Biochemist: The target is the bacterial ribosomal silencing factor RsfS: MDEGALLHAAIDLIAEKKGQRTVVIDLREVSIPTGYFVITAADNPAHVKAIVSNLMEKFPQKALHREGVSERRWVVLDYGEIVIHVFLSETRDFYDIESLWADRIVEMEAPTS

The starting binder is an antibody Fv: VH: QVQLQESGPGLVAPSQSLSITCTVSGFSLTESDINWVRQPPGKGLEWLGMIMTSGIVAYNSALKSRLSISKDNSKSQVFLKMNSLHTDDTARYYCARSVEYALAYWGQGTTLTVSS VL: DIVLTQSPASLSASVGETVTITCRASGNIKKRLAWYQQKQGKSPQLLVYSYFKLADGVPSRFSGSGSGTQYSLKINSLQPEDFGSYYCQHIKKLPLTFGGGTKLEIK

Predicted complex (target, then binder):
């Protein structure tokens, strides 16, 4: 499955559980060994769990590494080419990691028509 | 028992580079963010940056072009590197562990003097 | 970047007095503020986090208060061990910044 299809799958699975402010960062020209970050937010720990569980159950690949799953404040699901970040909204606001690569944020086409 | 300890070169010439190591014990670097803070003699505290549990780094805006923070989780070590040193970089350098975003645990600090 | 203006820069007081140190933020930090104490020649130590919560082992004569952009640290009935420097720090969002510090000296 190509990376574009995997990104859309991640976005769709996040949206099924009402993930908030979802962004994609293109890291293919950065020195870290991943192609993309997908970043989303949730209102509370149960909402984080809902998003994470949906991804772990339905994403077409198995995560190579997982961090933060039990604490549900900042969950990292590392799929190699794609790393998915699921934050509590206030935790995301504190770290603001997408601003580190603001010029690399990819506009994924939304159904506006 | 949570402990942090900084070690560095002590004295460095201008235009050279600084490398300081923070060695931690009593907790895992996969569980806590580590901050670097410096204090020039007789002056206040200046936050330099943070390495997050994920390995992502945020830096002081004014110093970003000269700073590099990295870690080795397996060695329980965090590294601060600073290039193009000036005499203004003379300070005591601390590492500190975040708990609930506040700097709850501090190392003793290590003094860097930048002098010809 | 959020700028913290701390006042006064220095303060002299006697044992037993009550003092107040203030910290003003350049934007609303929504009560996400910490206070640190630094005794001469020592590392800073956390006193207060979440603007009012005392760190472990901190005596109840210390109290933090404030909201929005204005915060205070109050020290009731000063003791000899309270003399030193005090710093506020916002913990609202990265990058973190400290106030300029207040040096509290014995009169």
């Amino acid at each position: 499955m190509d990376e574009g299809a995997l990104l859309h799958a991640a976005i769709d699975l996040i949206a099924e559980k009402k993930g908030q402010r979802t962004v994609v960062i293109d890291l293919r020209e950065v020195s870290i060994p991943t192609g993309y970050f997908v970043i989303t937010a949730a209102d509370n720990p149960a909402h984080v769990k809902a998003i994470v569980s949906n991804l772990m159950e339905k994403f077409p690949q198995k995560a190579l590494h997982r961090e933060g799953v039990s604490e549900r404040r900042w969950v990292v699901l590392d799929y190699g080419e794609i790393v998915i970040h699921v934050f509590l909204s206030e935790t995301r606001d504190f770290y603001d990691i997408e601003s580190l690569w603001a010029d690399r944020i990819v506009e994924m086409e939304a159904p506006t028509s | 028992q949570v402990q942090l300890q900084e070690s560095g070169p002590g004295l460095v010439a201008p235009s050279q580079s600084l490398s300081i190591t923070c060695t931690v014990s009593g907790f895992s670097l996969t569980e806590s963010d580590i901050n670097w803070v410096r204090q020039p003699p007789g002056k206040g505290l200046e936050w330099l940056g943070m390495i997050m549990t994920s390995g992502i780094v945020a830096y002081n805006s004014a110093l970003k072009s000269r700073l590099s923070i990295s870690k080795d989780n397996s060695k329980s070590q965090v590294f601060l590197k600073m290039n193009s040193l000036h005499t203004d970089d003379t300070a005591r350098y601390y590492c500190a562990r975040s708990v609930e975003y506040a700097l709850a645990y501090w190392g003793q600090g290590t003094t860097l003097t930048v002098s010809s | 970047d959020i700028v913290l203006t701390q006042s006064p820069a220095s303060l002299s007081a006697s044992v037993g007095e009550t003092v107040t140190i203030t910290c003003r933020a350049s934007g609303n930090i929504k009560k996400r503020l910490a206070w640190y104490q630094q005794k001469q020649g020592k590392s800073p130590q956390l006193l207060v986090y979440s603007y009012f919560k005392l760190a472990d082992g901190v005596p109840s004569r210390f109290s933090g208060s404030g909201s929005g952009t204005q915060y205070s640290l109050k020290i009731n009935s000063l003791q000899p061990e309270d003399f030193g420097s005090y710093y506020c720090q916002h913990i609202k969002k990265l990058p973190l910044t400290f106030g300029g510090g207040t040096k509290l000296e014995i009169k």

How does it sit?

Structural biologist: It gathers around the target's helical F94 and Y95. Heavy-chain M50 and Y101 and light-chain K93, L94 and L96 surround F94, while heavy-chain D33 hydrogen-bonds to Y95. Heavy-chain M52, S54 and I56 cover a neighboring hydrophobic patch formed by target F37, W74 and I97, and light-chain R32 makes a salt bridge with target E90. Numbering is sequential along each chain, not a standard antibody scheme. All structures and binding effects here are computed, and none has been tested experimentally.

Biochemist: I only have budget for mutants that improve binding. Does heavy-chain D33N/Y101H with light-chain K93H qualify?

Structural biologist: It doesn't; predicted binding falls sharply. All the original residues touch target F94 or Y95, and heavy-chain Y101 also hydrogen-bonds to target T91. The mutant cannot be placed reliably, so its new contacts are unknown, and no single replacement can be blamed. The starting design remains the current lead.

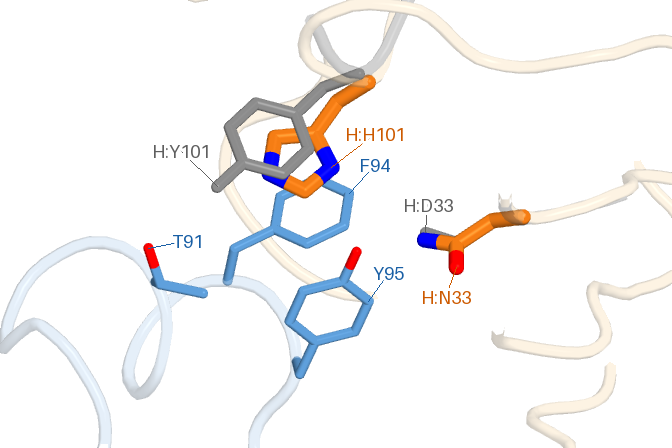
Heavy-chain Y101H and D33N laid onto the earlier pose near target T91, F94 and Y95, with old side chains gray, new ones orange and target residues blue. Dashes in these pictures mark polar contacts in a single prediction; the discussion ignores those that don't recur across predictions.

Biochemist: Does light-chain R32H/L96V bring about stronger binding than the current lead's?

Structural biologist: No; predicted binding roughly matches it, so the lead stays. Light-chain H32 trades the salt bridge with target E90 for a hydrogen bond, and the smaller light-chain V96 still reaches target F94. Both partners stay engaged, which may explain the tolerance.

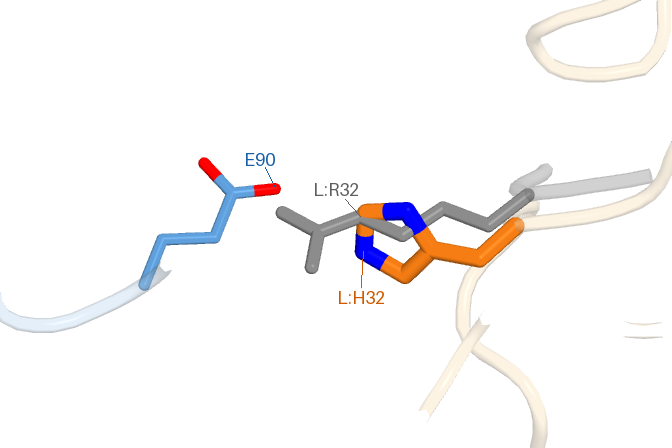
Light-chain R32H beside target E90.

Biochemist: Explain what light-chain L94V does to binding.

Structural biologist: It leaves predicted binding about unchanged and is not kept. Valine preserves the backbone-to-backbone hydrogen bond and side-chain contact with target F94 but loses target Y95. Meanwhile, heavy-chain M50 shifts from F94 to Y95, and light-chain K93 gains a salt bridge with target D96. These changes plausibly offset one another.

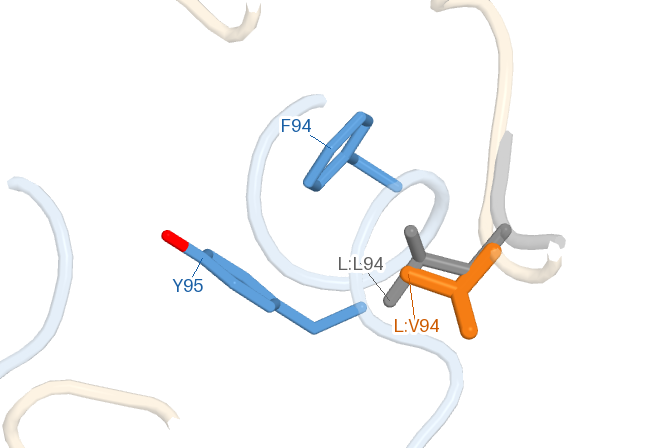
Light-chain L94V with target F94 and Y95.

Biochemist: How would you describe the impact of heavy-chain Y101W with light-chain L94A?

Structural biologist: Strongly negative, by prediction, so both are dropped. The original residues each lie against target F94 and Y95. Enlarging one while cutting the other back to a methyl group could spoil the fit around those rings, but the model gives no dependable arrangement in which to check.

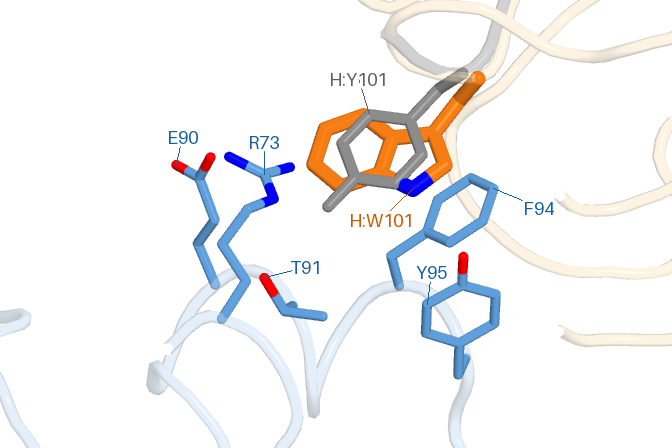
Heavy-chain Y101W near target R73, E90, T91, F94 and Y95.

Biochemist: Does heavy-chain M52W with light-chain R32Y/L94I make a better or a worse binder?

Structural biologist: A much worse one, in the predictions. Flexible heavy-chain M52 fits among target W74, Y95 and I97, where a rigid indole might struggle. Tyrosine at light-chain 32 cannot keep the salt bridge with target E90, and isoleucine changes the shape beside target F94. The binding mode becomes too uncertain to separate these possibilities, and the lead stands.

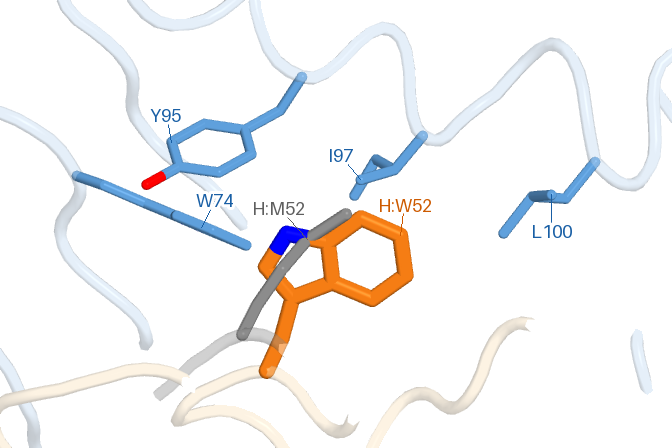
Heavy-chain M52W among target W74, Y95, I97 and L100.

Biochemist: Does heavy-chain I56L earn a place in my budget?

Structural biologist: It doesn't; computed binding is flat. Isoleucine touches target F37, W74 and I97, whereas leucine keeps I97 and exchanges the others for target W101. Heavy-chain S54 also loses its contact with W74. One set of hydrophobic contacts seems to substitute for another, so isoleucine stays.

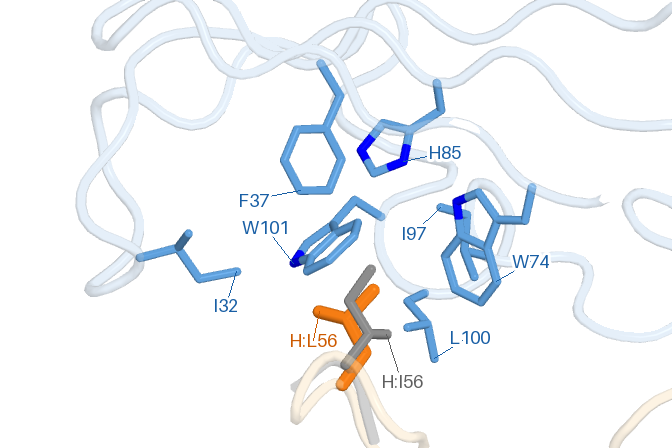
Heavy-chain I56L amid target residues including F37, W74, I97 and W101.

Biochemist: Does heavy-chain Y101R with light-chain I91R strengthen binding?

Structural biologist: No, it is predicted to weaken greatly, and neither is kept. Heavy-chain Y101 rests against target F94 and Y95, while light-chain I91 only grazes F94. Long cationic side chains may be costly to bury beside those rings, although the mutant has no trustworthy placement to confirm that.

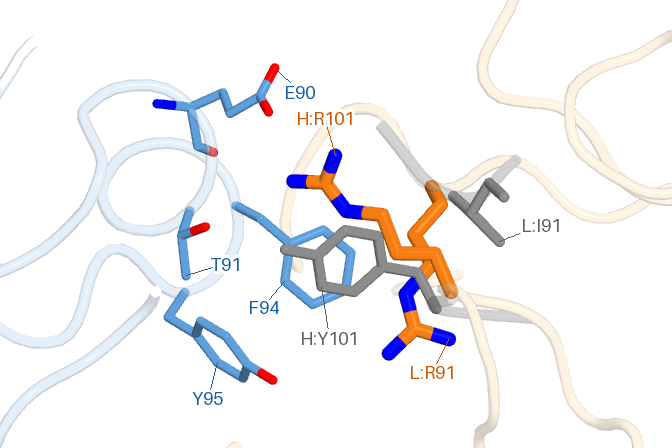
Heavy-chain Y101R and light-chain I91R laid onto the earlier pose near target E90, T91, F94 and Y95.

Biochemist: Explain what heavy-chain A58K does to binding.

Structural biologist: It greatly enhances predicted binding, and this mutant becomes the current lead. Alanine at this CDR-H2 position makes no consistent contact. Lysine forms a salt bridge with target D96, hydrogen-bonds to target S99 and the backbone of Y95 and D96, and lies along target L100. Its length and chemistry appear well matched to the site: the ammonium group finds a cluster of oxygen atoms, while the hydrocarbon stem can cover a nonpolar neighbor.

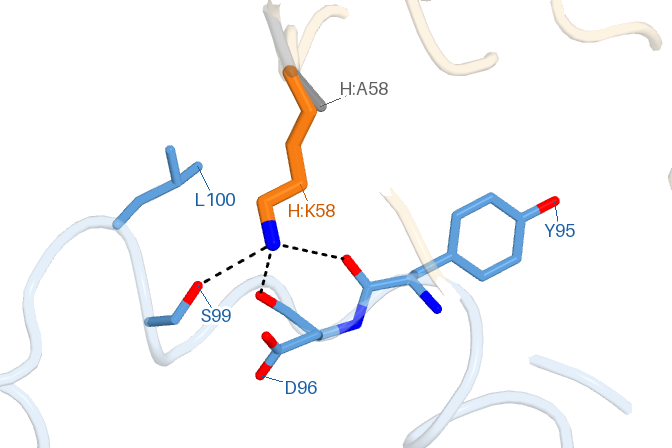
Heavy-chain A58K with target Y95, D96, S99 and L100.

Biochemist: What is the impact of heavy-chain D33Y/K58F with light-chain L96A?

Structural biologist: Very negative, most likely, so the lead holds. Phenylalanine cannot supply the polar bonds of heavy-chain K58, tyrosine puts bulk where heavy-chain D33 meets target Y95, and alanine shortens a side chain touching target F94. Any of these could matter, and the modeled complex is too uncertain to say which.

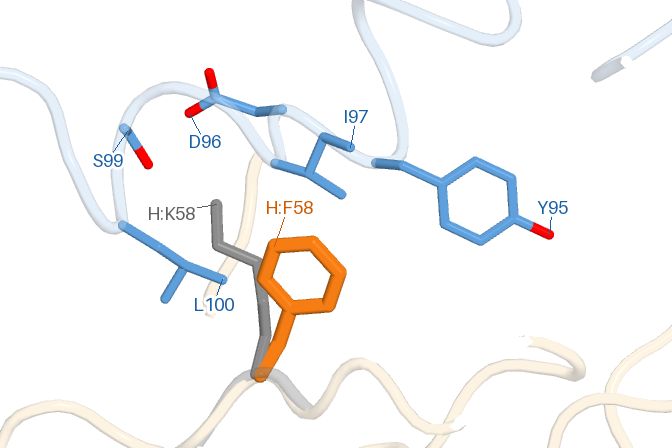
Heavy-chain K58F laid onto the earlier pose near target Y95, D96, I97, S99 and L100.

Biochemist: Assess whether light-chain K30D/K31G gives a better or a worse binder.

Structural biologist: A better one, as modeled, and both replacements enter the current lead. Neither CDR-L1 position touches the target consistently before or after, so contacts don't explain the gain. Altered charge or loop flexibility might contribute, but that is conjecture, and neither replacement is assessed alone.

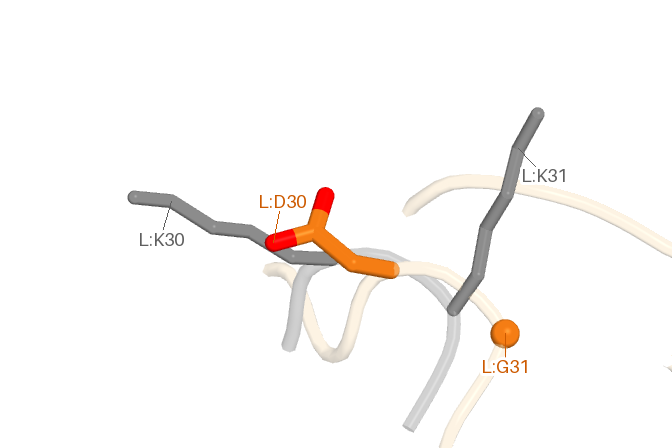
Light-chain K30D and K31G, with no target residue close enough to be drawn.

Biochemist: On my budget, does light-chain I91F/L94V qualify?

Structural biologist: It doesn't; predicted binding goes down. Light-chain F91 makes fuller contact with target F94 than isoleucine does. Light-chain V94 again keeps its backbone bond but loses target Y95, which heavy-chain M50 picks up. Since valine alone is neutral in the starting design, suspicion falls on phenylalanine or the combination. An added contact need not mean a better fit.

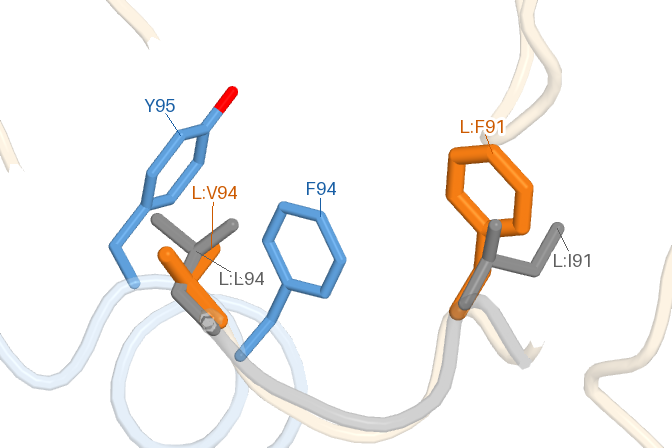
Light-chain L94V and I91F with target F94 and Y95.

Biochemist: Does heavy-chain T53S/Y101D bind more strongly than the current lead?

Structural biologist: No, predicted binding weakens greatly, and the pair is discarded. Heavy-chain 53 makes no steady contact either way. In this lead, heavy-chain Y101 hydrogen-bonds to target R73 and T91 and touches F94 and Y95. Aspartate forms a salt bridge with R73 and keeps F94, but loses T91 and Y95.

The disturbance also spreads. Heavy-chain K58 loses its bonds to the target backbone, heavy-chain I56 moves from target I97 to L100, and light-chain R32 comes near the like-charged target R73. These costs probably outweigh the new ion pair, though the serine's share is unknown.

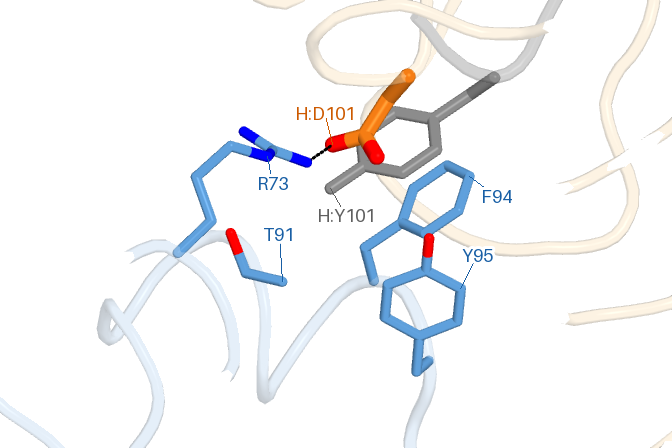
Heavy-chain Y101D with target R73, T91, F94 and Y95.

Biochemist: Explain what heavy-chain Y101H does by itself.

Structural biologist: It leaves computed binding essentially unchanged, so the lead stays. Histidine gives up the hydrogen bonds to target R73 and T91 but still lies against target F94 and Y95. That suggests the ring contact matters more than tyrosine's hydroxyl. It also suggests that histidine alone does not account for the first mutant's large predicted loss.

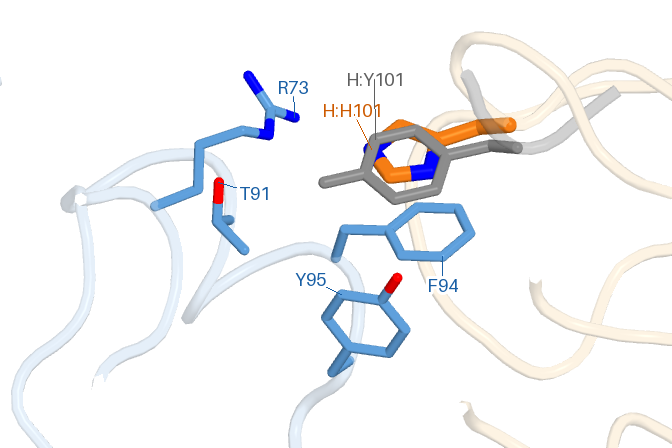
Heavy-chain Y101H with target R73, T91, F94 and Y95.

Biochemist: How would you describe the impact of heavy-chain S54V/Y101H with light-chain K92L?

Structural biologist: Positive, by prediction, and the current lead now carries all three. Heavy-chain S54 only brushes target E67 and W74, whereas valine sets a nonpolar surface against the W74 ring. Heavy-chain H101 retains target F94 and Y95, and light-chain 92 stays at the fringe of F94 as either residue. Histidine alone is neutral, so valine offers the most visible explanation, but its effect is not separated from leucine's.

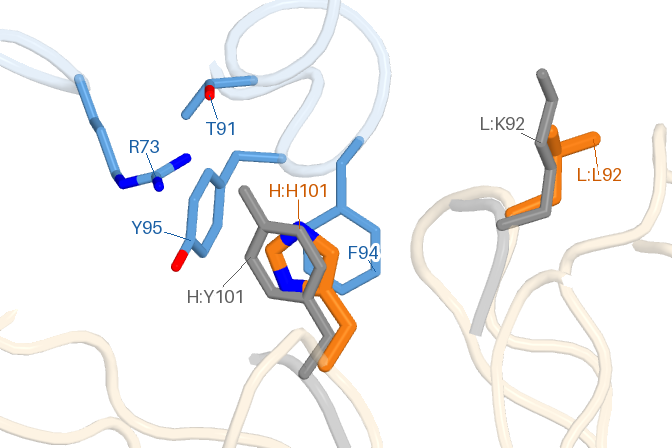
Heavy-chain Y101H and light-chain K92L near target R73, T91, F94 and Y95.

Biochemist: Does heavy-chain D33I make a better or a worse binder?

Structural biologist: A far worse one, according to the model, so aspartate stays. Isoleucine still touches target Y95 but cannot hydrogen-bond to it. Heavy-chain K58 also loses its bonds to target D96 and S99, and light-chain K93 leaves target F94. New hydrophobic contacts from heavy-chain M50, V54 and I56 apparently fail to compensate. I infer that the aspartate's bond helps align the wider interface.

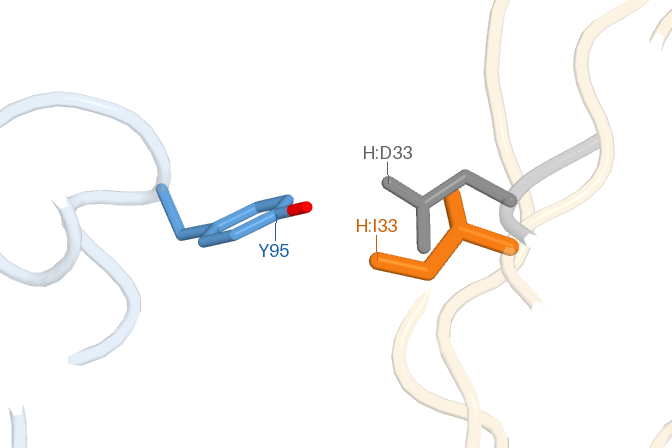
Heavy-chain D33I beside target Y95.

Biochemist: Is heavy-chain D33S/V57W worth my budget?

Structural biologist: It isn't; predicted binding drops steeply. Heavy-chain S33 loses the hydrogen bond and hardly reaches target Y95, while heavy-chain M50 shifts from target F94 to Y95. Heavy-chain 57 only skims target L100, even as tryptophan. The result fits a need for aspartate at heavy-chain 33, although tryptophan may add its own cost.

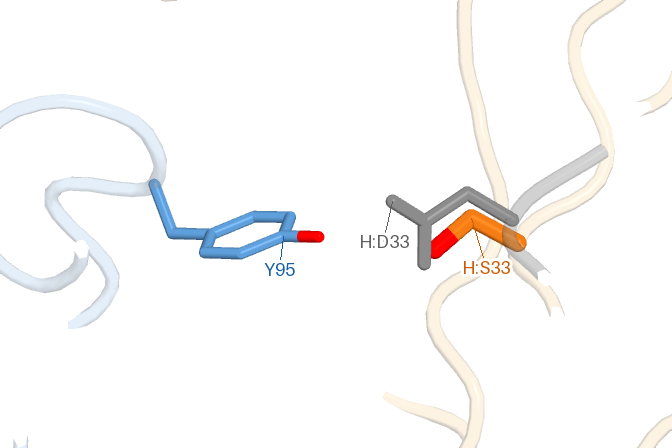
Heavy-chain D33S beside target Y95.

Biochemist: Does heavy-chain H101E bring about stronger binding?

Structural biologist: No, modeled binding weakens, and histidine stays. Glutamate gains a salt bridge with target R73 and keeps target F94 but loses Y95, much as aspartate does. This position seems to gain more from a ring against both aromatics than from an ion pair.

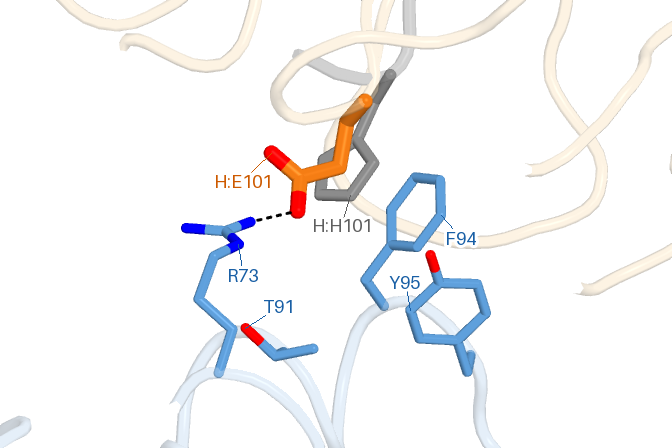
Heavy-chain H101E with target R73, T91, F94 and Y95.

Biochemist: Which design is best overall?

Structural biologist: The one carrying heavy-chain S54V/A58K/Y101H and light-chain K30D/K31G/K92L. It is predicted to bind far better than the start, with a confidently modeled interface.

Its sequence is: VH: QVQLQESGPGLVAPSQSLSITCTVSGFSLTESDINWVRQPPGKGLEWLGMIMTVGIVKYNSALKSRLSISKDNSKSQVFLKMNSLHTDDTARYYCARSVEHALAYWGQGTTLTVSS VL: DIVLTQSPASLSASVGETVTITCRASGNIDGRLAWYQQKQGKSPQLLVYSYFKLADGVPSRFSGSGSGTQYSLKINSLQPEDFGSYYCQHILKLPLTFGGGTKLEIK

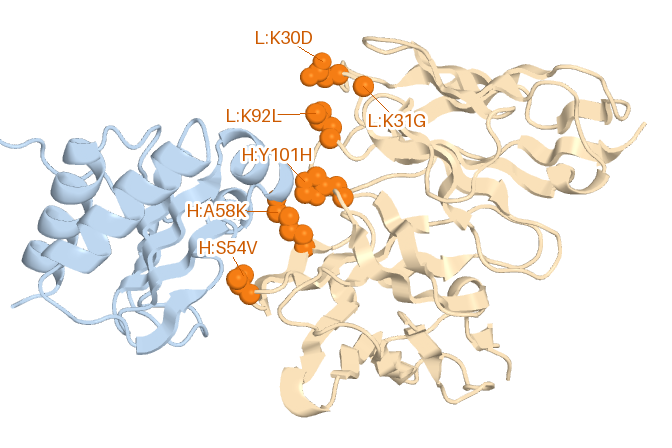
The whole final complex, with the target pale blue, the binder pale orange and side chains that differ from the start as orange spheres.

Biochemist: What does this target want from a binder?

Structural biologist: The predictions favor a close enclosure of target F94 and Y95. That means aspartate at heavy-chain 33 to hydrogen-bond with Y95, tyrosine or histidine at heavy-chain 101, and medium-sized hydrophobic residues at heavy-chain 50 and light-chain 94 and 96, with the backbone of light-chain 94 bonded to F94.

Lysine at heavy-chain 58, reaching target D96, S99 and the nearby backbone, gives the clearest predicted gain. Methionine, valine and isoleucine at heavy-chain 52, 54 and 56 suit the patch of target F37, W74 and I97, and light-chain 32 offers target E90 a polar partner. Light-chain D30/G31 is favored as a pair, for reasons the contacts don't reveal.

The predictions argue against replacing heavy-chain D33 or putting an acid at heavy-chain 101. They also discourage extra bulk or positive charge close to the target's central aromatic rings, though that evidence comes only from combined replacements.